# Reading a nanobody interface on a nuclear transport factor 2 family protein

How does a binder grip a surface with little to bury? This site, on a nuclear transport factor 2 family protein from Flavobacteriaceae, pairs a helix bearing small nonpolar side chains and a glutamate with a serine-rich strand. Its polar groups give up water on binding and need new partners in return.

Target sequence: MTEQILLAFAEAWSSKNPDAIMTFFAGNCRYAPSICIGEKSVFEGEIEVRKAVKMLIEFDNSISSSVKNIFVNDDFGFWEWEYITQDDEKIMGCDAFKFRGNKIIEKNAFRKINL

Starting nanobody: QVQLQESGGGLVQAGGSLRLSCAASGGSISDYNMAWFRQAPGKAREFAAGIGSVLGITDYEDSVKGRFTISRDNAKNTMYLQMNSLKPEDTAVYYCAAVSPIITSWKGVRKHMSYWGKGTQVTVSS

Numbering runs sequentially along each chain, not by an antibody scheme. The structures and binding effects described here are inferred by computation, and none has been observed.

Initially, the binder's CDR2 loop lies against the target helix, where the backbone of residues 54 to 57 hydrogen-bonds to Glu11. CDR3 pairs with the backbone of target Ser65 and Val67. Each variant makes one edit to the baseline, the best design so far.

## 1. Threonine 104 to phenylalanine

Predicted binding is much weaker. In CDR3, Thr104 rests against target Ala10 and Val67 and hydrogen-bonds to Ser65 and the Ser66 backbone. Phenylalanine adds bulk and removes the hydroxyl, and no reliable pose emerges to show which matters more.

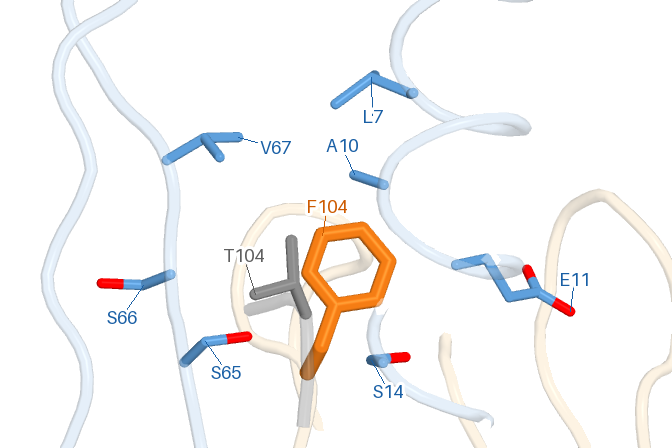
Threonine 104 to phenylalanine near target Ala10, Ser65 and Val67, with the old side chain gray, the new one orange and target residues blue. Dashes in these pictures mark polar contacts in a single prediction; some don't hold up in repeat predictions, and the text doesn't count them.

## 2. Leucine 55 to glutamate

This variant ranks far worse. Leu55 in CDR2 lies against target Ala8, Glu11, Ala12 and Phe24. With glutamate, the complex cannot be placed confidently, plausibly because a negative charge faces a largely nonpolar patch beside another acid.

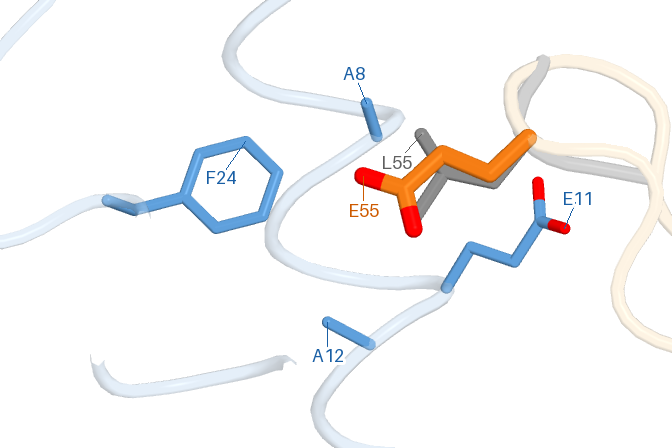
Leucine 55 to glutamate, laid onto the baseline pose, with target Ala8, Glu11, Ala12 and Phe24.

## 3. Serine 53 to tryptophan

The edit is predicted to be very harmful. The binder's Ser53 only grazes target Glu11, but it adjoins the CDR2 backbone that holds this glutamate. Tryptophan yields no dependable pose, perhaps because its ring crowds the loop.

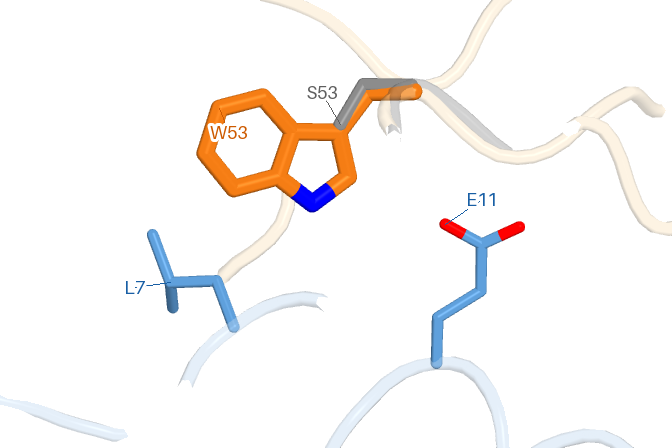
Serine 53 to tryptophan, laid onto the baseline pose, with target Leu7 and Glu11.

## 4. Threonine 104 to tyrosine

The nanobody is predicted to bind far worse, and its placement is uncertain. Tyrosine has a hydroxyl, but at the end of a long ring, probably unable to reproduce threonine's close bonds to target Ser65 and Ser66.

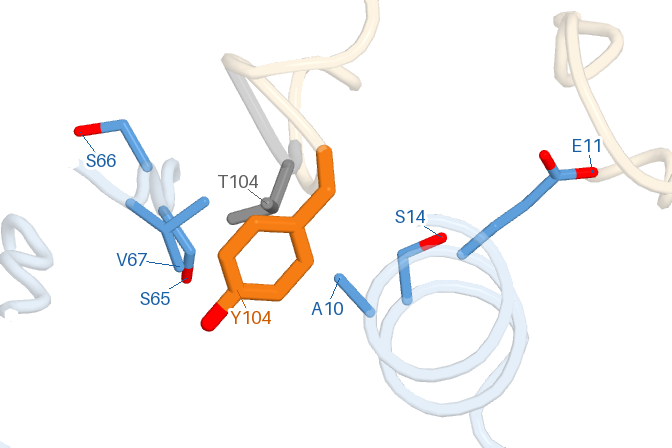
Threonine 104 to tyrosine, with target Ala10, Ser65, Ser66 and Val67.

## 5. Isoleucine 57 to serine

Predicted binding is weaker. Ile57 covers target Glu11 and Ser15 while its backbone bonds to Glu11. Serine leaves the pose in doubt, suggesting that the lost nonpolar contact helps steady CDR2.

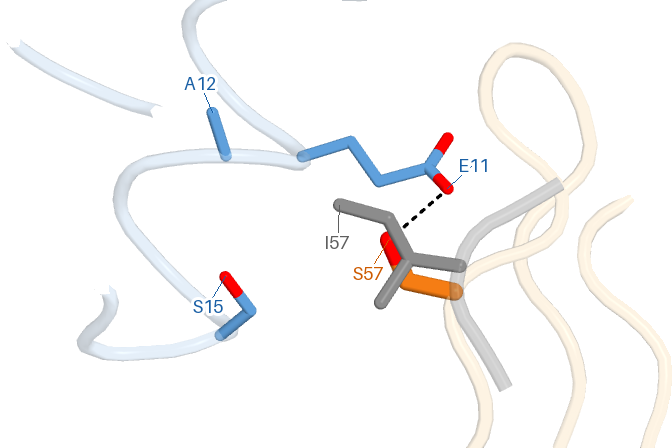
Isoleucine 57 to serine, with target Glu11, Ala12 and Ser15.

## 6. Serine 105 to asparagine

This variant ranks better and becomes the baseline. Like serine, Asn105 in CDR3 touches target Ser64 and Ser65 and bonds to Ser65 through its backbone. Elsewhere, the binder's His112 loses a hydrogen bond to target Ser64. The longer amide could reach more polar partners, but these contacts do not explain the gain.

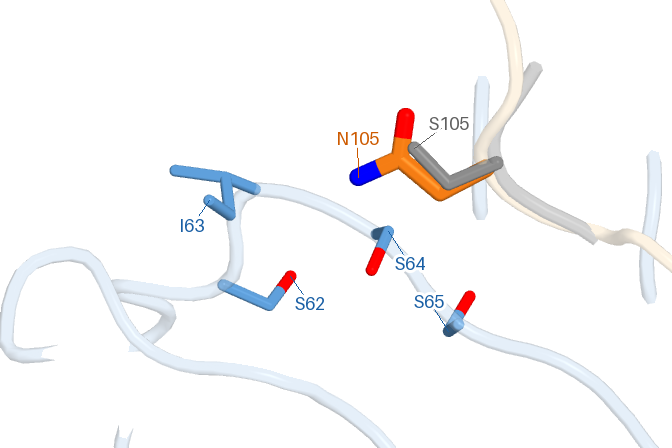
Serine 105 to asparagine, with target Ser62, Ile63, Ser64 and Ser65.

## 7. Isoleucine 57 to phenylalanine

The edit is predicted to be harmful. Phe57 keeps isoleucine's contacts with target Glu11 and Ser15 and also reaches Ala12 and Ala20. Touching more surface need not mean fitting it better, and a flat ring may suit this spot less than a branched chain.

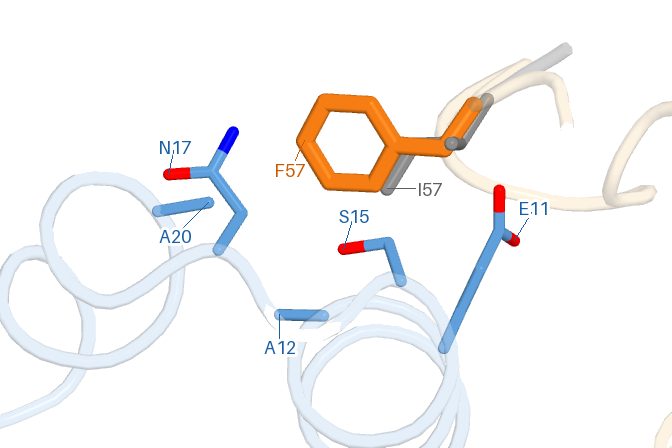
Isoleucine 57 to phenylalanine, with target Glu11, Ala12, Ser15 and Ala20.

## 8. Arginine 110 to glutamate

Predicted binding is stronger, so Glu110 joins Asn105 in the baseline. Neither side chain at this CDR3 position makes lasting contact with the target. The charge reversal might affect the loop's shape, but the contacts offer no explanation.

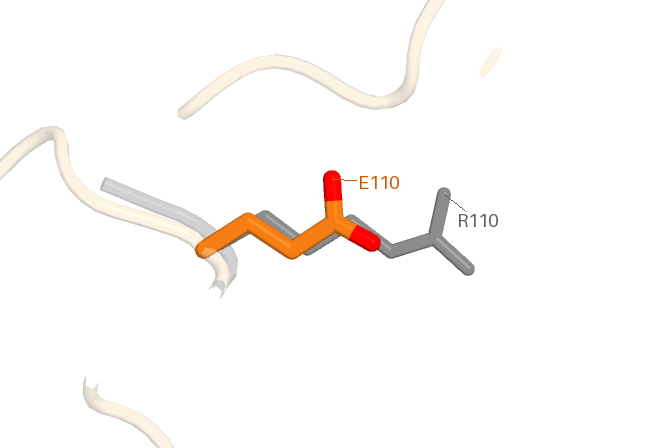
Arginine 110 to glutamate, with no target residue close enough to be drawn.

## 9. Leucine 55 to arginine

The result ranks far worse, with no trustworthy pose. A positive charge might seem a match for target Glu11, yet the binder's leucine also covers Ala8, Ala12 and Phe24. Since both charges fare badly here, the patch probably favors nonpolar contact.

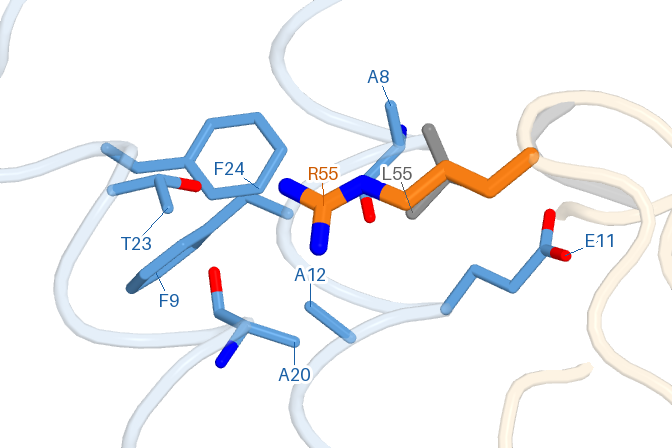
Leucine 55 to arginine, laid onto the baseline pose, with target Ala8, Glu11, Ala12 and Phe24.

## 10. Threonine 104 to tyrosine

On the baseline carrying Asn105 and Glu110, predicted binding is again much weaker. Threonine's fit against target Ala10, Ser65 and Val67 gives way to an unresolved pose. Those neighboring edits apparently make no room for a ring.

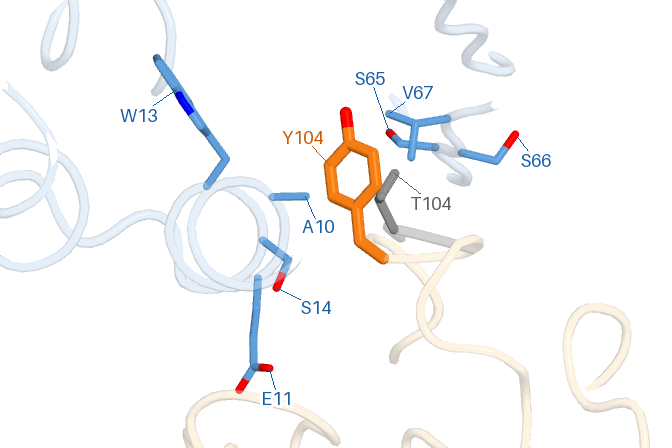
Threonine 104 to tyrosine, with target Ala10, Trp13, Ser65 and Val67.

## 11. Isoleucine 57 to tyrosine

This variant is predicted to bind worse. Tyr57 retains the backbone bond to target Glu11 and touches Ser15 and Ala20, but no longer lies against Glu11. With serine and both rings ranking below isoleucine, a medium-sized aliphatic chain seems to fit best.

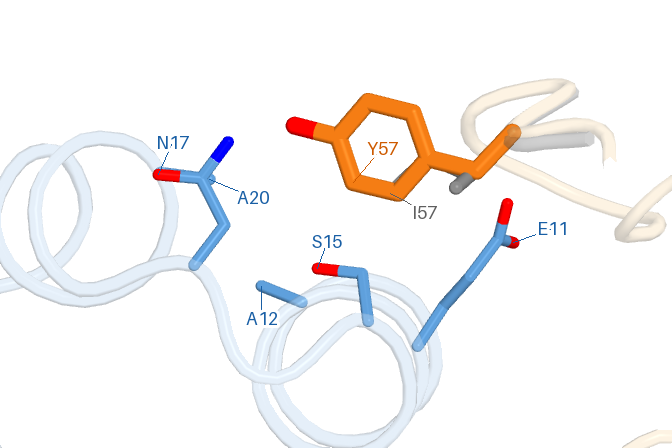
Isoleucine 57 to tyrosine, with target Glu11, Ser15 and Ala20.

## 12. Proline 101 to glutamate

The edit is predicted to be helpful and is carried forward. Pro101 in CDR3 only brushes target Leu7, whereas Glu101 hydrogen-bonds to Ser66 and touches Lys68, though it sits near the like charge of Glu82. The binder's Ile102 also settles against target Leu7, Ala10 and Glu11.

In exchange, binder Leu55 loses contact with target Ala12, and binder Thr104 with Val67 and the Ser66 backbone. The new bond and the repacking probably outweigh these costs.

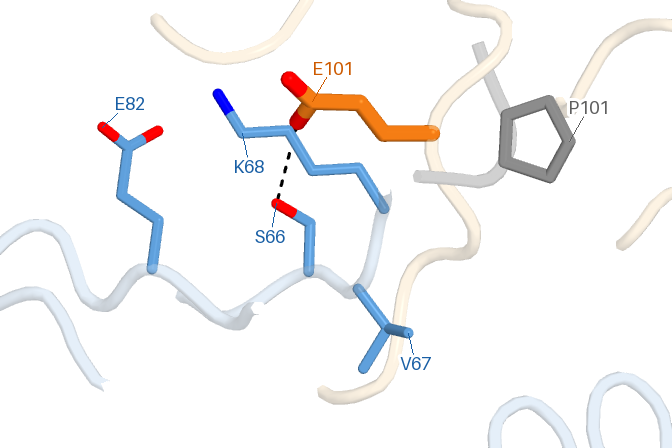
Proline 101 to glutamate, with the old binder laid onto the new pose, beside target Ser66, Lys68 and Glu82.

## 13. Glycine 52 to valine

Predicted binding is far weaker. Gly52 in CDR2 scarcely meets target Glu11. Valine presses against it, and the pose shifts. Binder Ser53 gains a hydrogen bond to Glu11 and some new packing appears, but Gly56 and Ile57 lose their backbone bonds to it, and Val54 leaves target Leu7. Glycine likely leaves the space the loop needs to wrap around the glutamate.

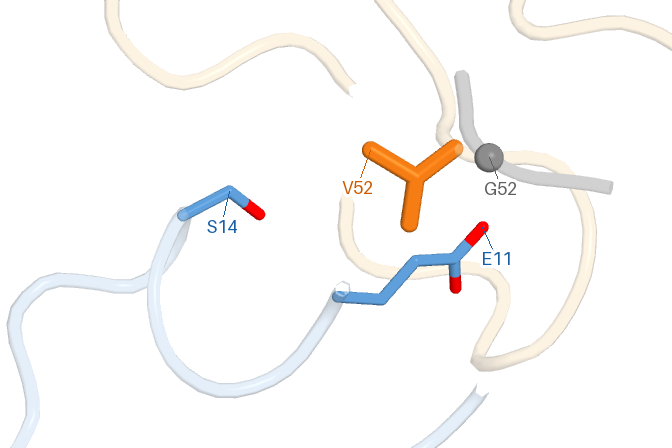
Glycine 52 to valine, with target Glu11 and Ser14.

## 14. Histidine 112 to arginine

This variant ranks better and becomes the baseline. His112 in CDR3 by now hydrogen-bonds to target Ser64 and Ser66 and touches Ser65 and Ile84. Arginine keeps these contacts, adds bonds to the backbone of Ser64 and Glu82, and forms a salt bridge with Glu82. Its long, positive side chain seems well suited to these oxygen-rich strands. Meanwhile, binder Thr104 regains its bond to the target's Ser66 backbone, and Glu101 loses contact with target Lys68.

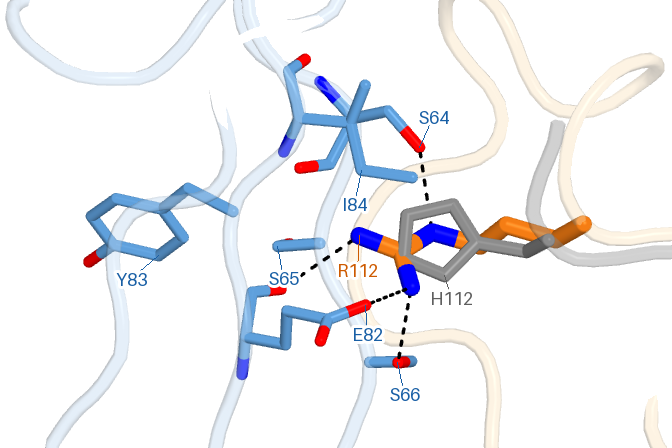
Histidine 112 to arginine, with target Ser64, Ser66, Glu82 and Ile84.

## 15. Threonine 104 to alanine

The nanobody is predicted to bind much worse. In the baseline, Thr104 nestles against target Ala10, Trp13 and Val67 and bonds to Ser14, Ser65 and Ser66. Ala104 makes only a backbone bond to Ile63. CDR3 slides along the target strand, with Glu101 moving from Ser66 to Ser64. Since smaller and larger replacements both fare badly, threonine's compact shape and hydroxyl probably hold the loop in register.

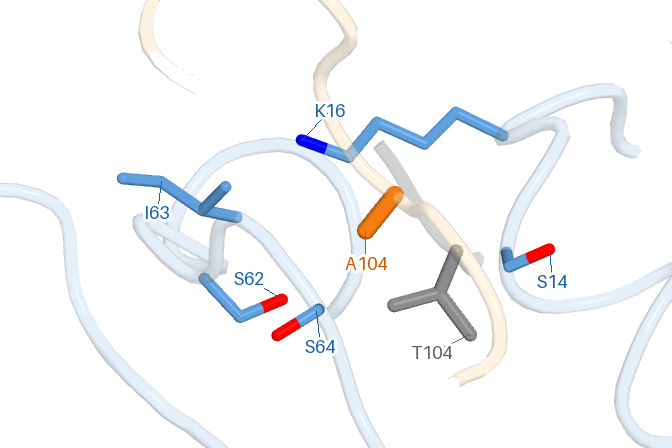
Threonine 104 to alanine, with the old binder laid onto the new pose, beside target Ser14, Ile63 and Ser64.

## The final design

Variant 14 is the best overall, carrying Glu101, Asn105, Glu110 and Arg112. It ranks far better than the starting nanobody, and its predicted interface is confident.

Final sequence: QVQLQESGGGLVQAGGSLRLSCAASGGSISDYNMAWFRQAPGKAREFAAGIGSVLGITDYEDSVKGRFTISRDNAKNTMYLQMNSLKPEDTAVYYCAAVSEIITNWKGVEKRMSYWGKGTQVTVSS

In this model, binder Asn105 also bonds to the backbone of target Asp60, Asn61 and Ile63, and binder Lys111 forms a salt bridge with target Asp88.

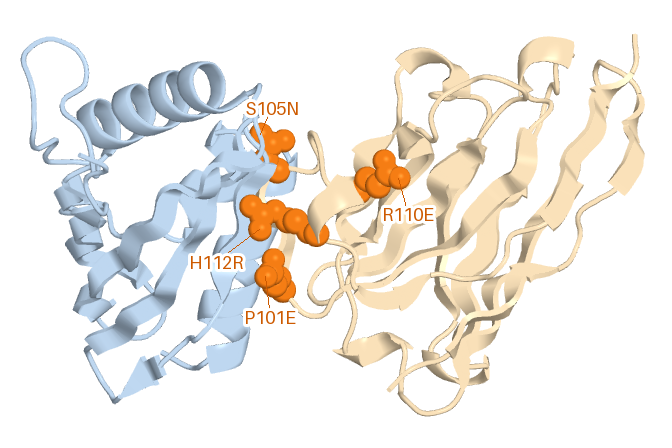
The final complex, with the target pale blue, the binder pale orange and side chains that differ from the start as orange spheres.

## What this target wants from a binder

On the helix, the predictions favor a CDR2 backbone wrapped around target Glu11, with glycine at binder position 52, a small residue at 53, leucine at 55 and isoleucine at 57. On the strands, they favor threonine at binder position 104 as the anchor, with backbone pairing from 102 to 105. Around it, they favor polar side chains: glutamate at 101 for target Ser66, asparagine at 105 near target Asp60 to Ile63, and arginine at 112 for target Glu82. Glutamate at binder position 110 is also preferred, for unclear reasons.

The predictions argue against added bulk at binder positions 52 and 53, charge at 55, and either rings or smaller side chains at 57 and 104.